Improving a nanobody against a RusA family endonuclease

The target is a bacterial crossover junction endodeoxyribonuclease of the RusA family. All structures and binding effects described here are calculated, and none has been measured.

Target sequence: MTDESLVIILPLPAKNLHPNHPIASMKGRFAKASAAKRYRKLAREHIRQEEISSAPWPHIEVQVTFYHPTKRRRDTDNAIASIKSAYDGIVDSGLVSDDTPEYMTRREPEFKFDPEFPRIEFVLTRLERPK

Starting nanobody: QVQLVESGGGLVQAGGSLRLSCAASGSTPDHEMPGWYRQAPGKQRELVAVILGLGFTFYADSVEGRSTISSDNAKNTVYLQLSSLKPEDTAVYYCNARPSRRGRNPEVYQYWGQGTQVTVSS

Computed backbone of the complex, before any changes:
């Protein structure tokens, strides 16, 4: 039995990945797709660098914490949407087989204030089964 | 247990450069996210730079374009190159390490060095 965790720290997502960001042009659509691809790759490669295992973990529990530079109230659904591509990257890395409930449990996100180091922290905990 | 020892501080004139070093010894984790912080007299400790993995780095606005953080894993050493130094950069500089892999209830989230003084004269 192993209760190990992996901590991944990512920058705050680009503004155009936020669902409230207006996109009114073809150039804007390409820029958003490119930003999502970069964020997905960043998450994938950070995990691959850790060289955890040749086989996926049976299940992971994901705790995400948003460290914002201001104390402004945030819409939780919008915040989660802005980092959707990071979850795709976690699956791409091979750490876990898929992001469905059989393989991944997502805890309620936390929001904290850190004007000196704005960031997204993922704590990915190996579990043998969901619960 | 990890021990972090900073070196390379000193007195330098404005416009000058310094390279700070942070040597790690002891039971080092395989993977860390090393960083540098600083604290000027009467101020809160602030982040200077951190390596988050695969060459991704974060720099505080106050040193962006004037600093470079890098690592030499063979020597277990992390460097902070400061250039175009200003009197406002005068502070004690601390290196820091955050393990990316953790056991069930880690006793320590971060490791800190003792600090090295940087003084920039006008």

Residues are numbered sequentially along each chain, not by an antibody scheme. The nanobody sits across a strand, a helix and nearby loops of the target. In CDR3, S100 and R102 pair backbones with target strand residues V7 and S5. M33 and L52 pack on target I9, while L47, V50, L52, F58 and R98 gather around target F117. Along the target helix, L54 meets E45 and Q49, and H31, S100 and R101 meet E50.

Each trial adds mutations to the template, the best design so far, and is compared with it.

Trial 1. R98Y+S100T makes predicted binding weaker. In the template, R98 packs on target F117, and S100 hydrogen-bonds to target V7 and E50. Branched threonine may crowd that site, but the variant has no reliable pose to show which mutation matters.

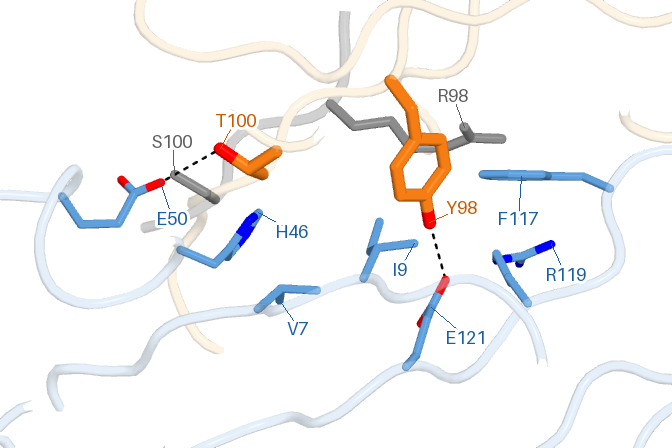
R98Y+S100T near target V7, E50 and F117, with old side chains gray, new ones orange and target residues blue. In every panel, a dashed line is a polar contact in that particular model; a bond that most other predictions lack is treated as absent in the text.

Trial 2. E32S+R102L comes out ahead in the prediction and becomes the template. Neither residue at CDR1 position 32 touches the target steadily. L102 keeps the backbone pairing with target S5 and packs on both S5 and V7, plausibly a better setting for leucine than for charged arginine. Elsewhere, R98 gains a salt bridge to target E121, and R104 stops packing on target D3.

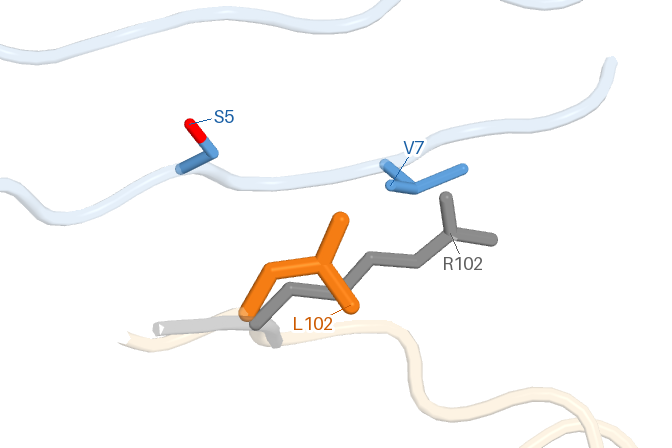
R102L beside target S5 and V7.

Trial 3. With H31K+G103S, predicted binding is essentially unchanged, so the template stays. K31 still packs on target E50, but trades histidine's hydrogen bond to that residue for one to the backbone of target Q49, apparently an even exchange. CDR3 position 103 only grazes the target either way.

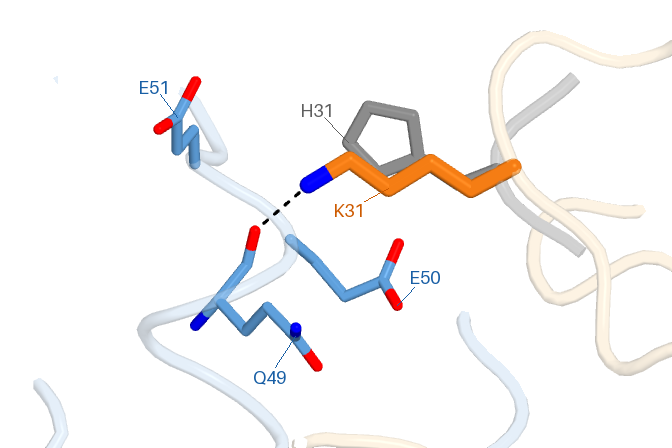
H31K beside target Q49, E50 and E51.

Trial 4. V50T+G53L+L54F+F58G leaves predicted binding much weaker, with no dependable pose. These CDR2 mutations strip nonpolar surface from V50 and F58, which pack on target F117, and add bulk at 53 and 54 against the target helix. Either change could be costly.

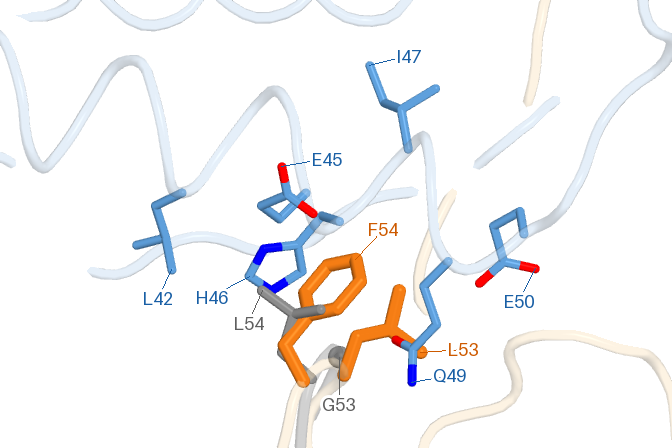
G53L+L54F, superimposed on the template's pose, near target E45, H46 and Q49.

Trial 5. For F58H+G103N+P106V, predicted binding is greatly improved, and all three are carried forward. F58 packed on target E116, F117 and P118. H58 keeps a ring against F117 and adds a hydrogen bond to the E116 backbone, which nanobody D61 now also bonds to. R101 shifts its packing from target I52 to E50. Since N103 and V106 make little or no contact, histidine is the likeliest contributor, though it is not tested alone.

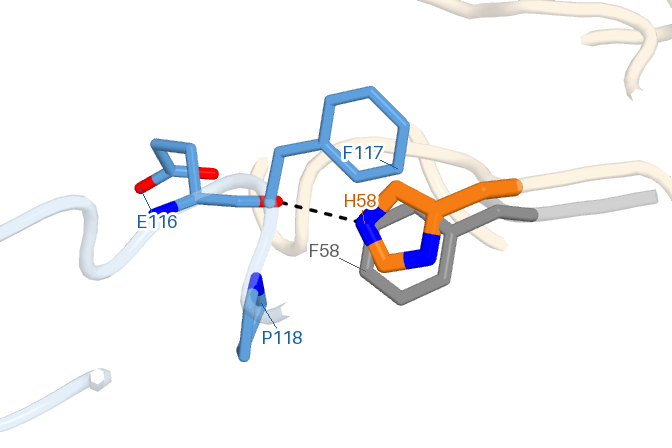
F58H beside target E116, F117 and P118.

Trial 6. V50P+R101G is predicted to be very harmful, and no convincing pose emerges. Glycine cannot make R101's salt bridge to target E50. Proline may also distort the nanobody strand from which V50 reaches target F117.

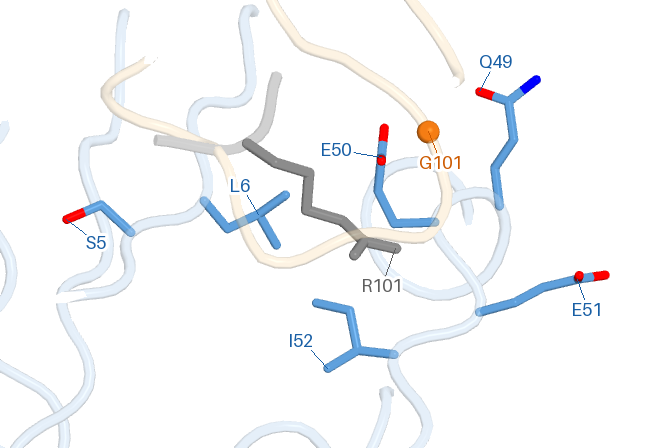
R101G, superimposed on the template's pose, near target E50, E51 and I52.

Trial 7. H31F+G53A+H58N falls far behind in the prediction, and its placement is uncertain. Phenylalanine cannot supply H31's hydrogen bond to target E50, and alanine adds a methyl near the target helix. Asparagine can still hydrogen-bond but has no ring to lay on target F117, which may matter.

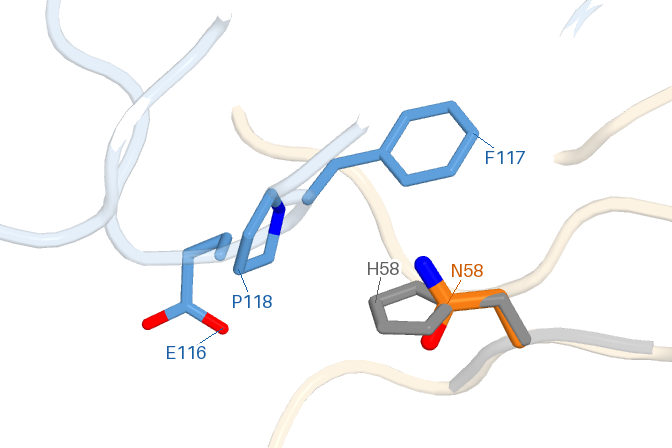
H58N, superimposed on the template's pose, near target E116, F117 and P118.

Trial 8. With D30S+P34N+R98I+Y109W, predicted binding is stronger, and this becomes the template. I98 gives up arginine's salt bridge to target E121, but escapes the like charge of target R119 and packs on hydrophobic target I9. In CDR1, S30 hydrogen-bonds to target E50, which aspartate would tend to repel, while H31 lets go of it.

S32, inherited from trial 2, now bonds to the backbone of target V7 and packs on V7 and I9. L47 loses its packing on target F117, and N34 and W109 make no steady contact. The gain cannot be assigned to one mutation.

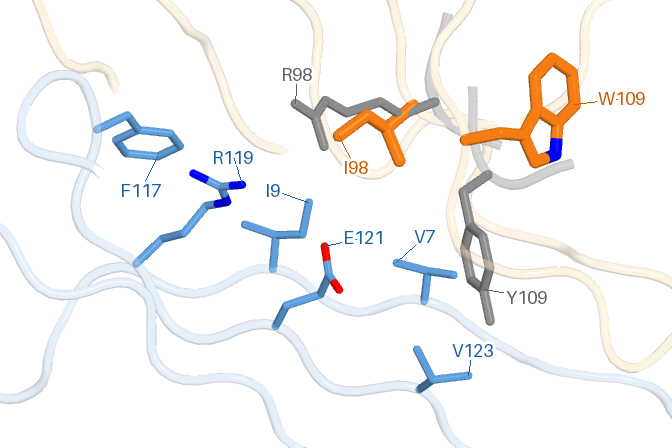
R98I+Y109W near target I9, R119, E121 and V123.

Trial 9. After S32L+F56L+L102H+R104K, predicted binding is sharply reduced and the nanobody sits differently. L32 loses serine's contacts with the target strand, and L56 leaves target P11 for the helix. H102 and K104 still touch the target, but their positions no longer pair backbones with target S5 and D3. Losing so many backbone bonds probably loosens the hold on the strand.

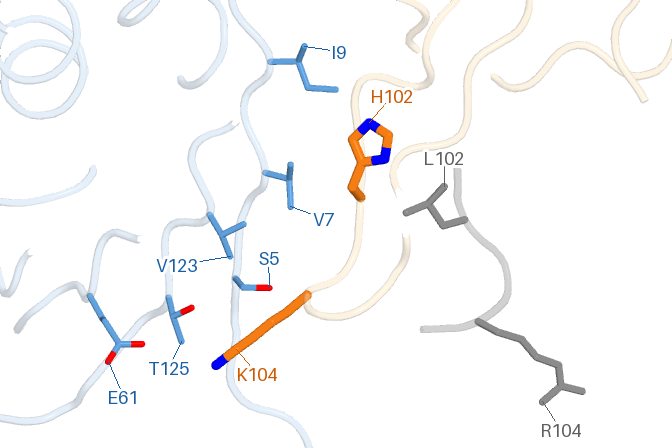
L102H+R104K near target S5, V7 and V123, with the template superimposed on the variant's pose.

Trial 10. F56I+R101T+L102W+R104H is predicted to be harmful, and the pose changes. T101 hydrogen-bonds to target E50 but cannot replace arginine's salt bridges to target E4 and E50. W102 pairs with target V7 instead of S5, suggesting that CDR3 has slipped along the strand. I56 moves from target P11 to E45, and H104 from target D3 to V123.

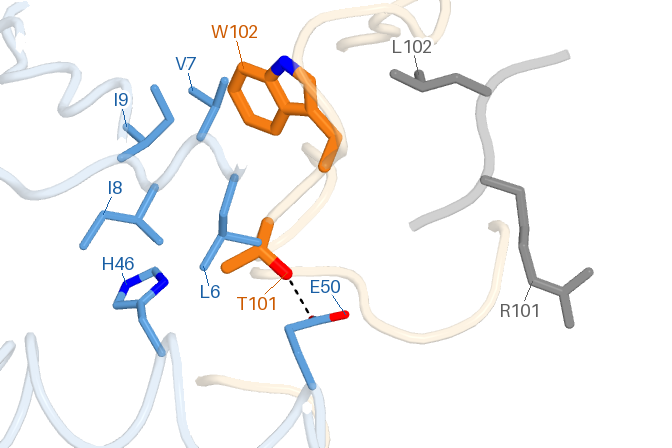
R101T+L102W near target V7, I9 and E50, with the template superimposed on the variant's pose.

Trial 11. G53Y+S100M is predicted to be harmless but no help, and is not kept. In a different pose, M100 loses serine's bonds to target V7 and E50 and merely brushes the helix, while Y53 grazes target Q49. These contacts do not explain why the prediction holds level.

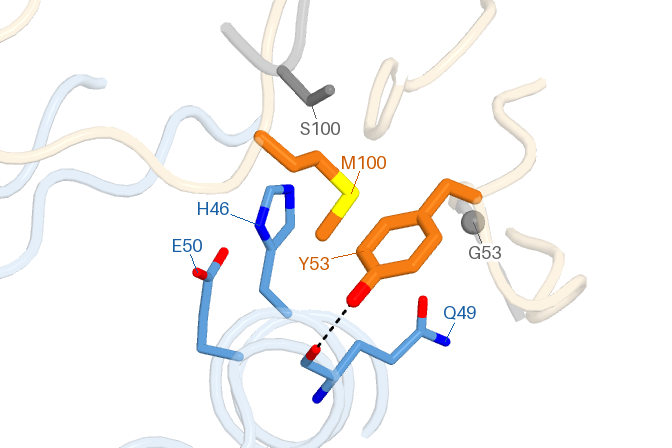
G53Y+S100M near target H46, Q49 and E50, with the template superimposed on the variant's pose.

Trial 12. L54V+H58L gives much weaker predicted binding in another pose. The shorter V54 lacks leucine's packing on target E45 and H46. L58, whose side chain cannot hydrogen-bond, leaves target E116 and F117 for R38 and L42. CDR2 thus loses two footholds at once.

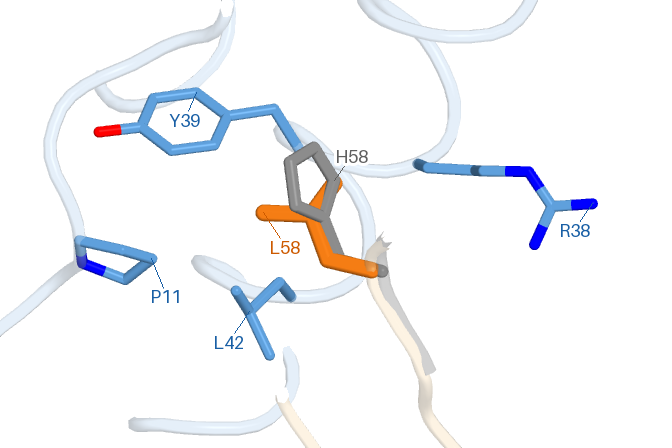
H58L near target R38 and L42, with the template superimposed on the variant's pose.

Trial 13. F56L+H58S+R104Y comes out far behind in the prediction, with the nanobody repositioned. L56 and S58 leave target P11 and the E116–F117 loop for the helix around target L42. Y104 trades the backbone pairing with target D3 for contacts with S5 and V123. The rings at 56 and 58 may help hold CDR2 in place.

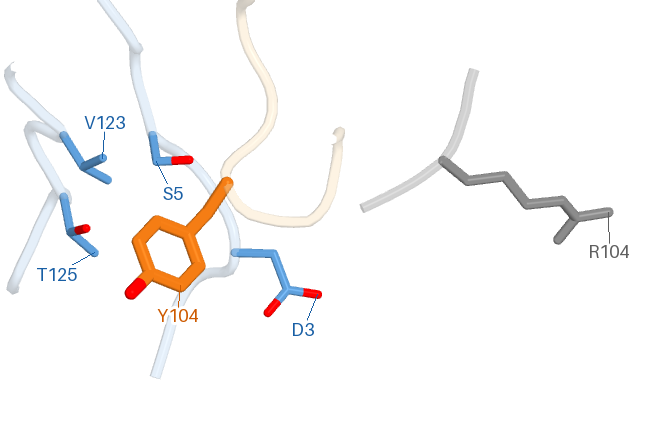
R104Y near target D3, S5 and V123, with the template superimposed on the variant's pose.

Trial 14. Predicted binding is reduced by G53T+V108S. T53 gains a hydrogen bond to target Q49, and S100 gains packing on target E50. However, the small, polar S108 in CDR3 loses valine's packing on target V7 and E121. S32 also stops packing on V7, and R104 unpairs from target D3. The losses along the strand seem to outweigh the gains at the helix.

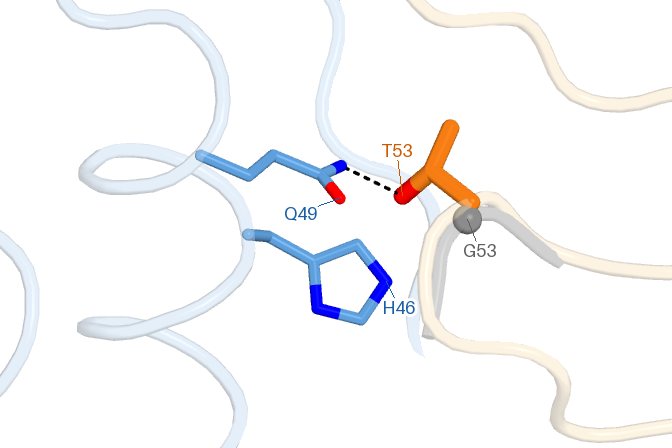
G53T beside target H46 and Q49.

Trial 15. I98M+S100L makes predicted binding weaker and shifts the pose. M98 packs on target F117 instead of I9, and L100 rests on target H46 without serine's bonds to V7 and E50. S30 and S32 lose their hydrogen bonds too, which F56's added packing on target L42 apparently cannot offset.

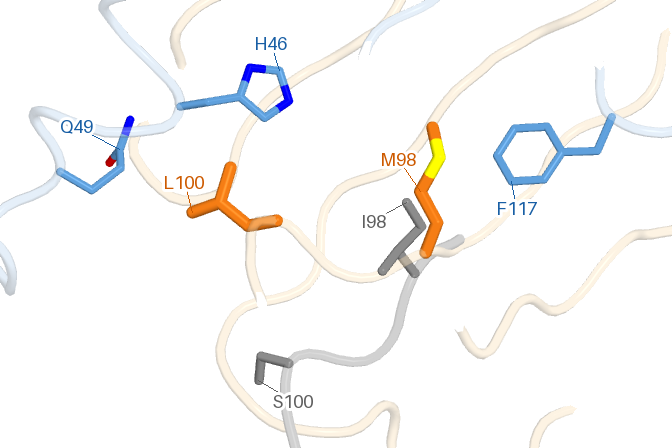
I98M+S100L near target H46, Q49 and F117, with the template superimposed on the variant's pose.

The best design is the template from trial 8, carrying D30S+E32S+P34N+F58H+R98I+R102L+G103N+P106V+Y109W. Its predicted binding is much stronger than that of the starting design, and its interface is modelled with confidence.

Final nanobody: QVQLVESGGGLVQAGGSLRLSCAASGSTPSHSMNGWYRQAPGKQRELVAVILGLGFTHYADSVEGRSTISSDNAKNTVYLQLSSLKPEDTAVYYCNAIPSRLNRNVEVWQYWGQGTQVTVSS

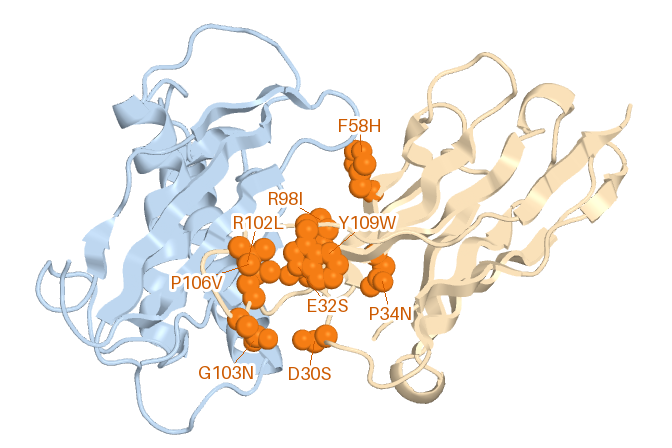
The final complex, with the target pale blue, the nanobody pale orange and side chains that differ from the start as orange spheres.

The predictions favor a binder that pairs backbones with target D3, S5 and V7, here through R104, L102 and S100, and covers target V7 and I9 with nonpolar side chains such as I98, L102 and V108. Small, polar S32 fits alongside. Target F117 suits hydrophobic neighbors, namely M33, V50 and L52, plus a ring that can also hydrogen-bond to the E116 backbone, as H58 does. Target E50 suits hydrogen-bond donors and positive charge, supplied by S30, S100 and R101. L54 against the helix and F56 on target P11 complete the interface.

Because every mutation is tested in combination, advice on single positions remains inference. The predictions argue against giving up the rings at 56 and 58, the charge at 101, the nonpolar packing at 50, 54 and 108, or the backbone pairing along the target strand.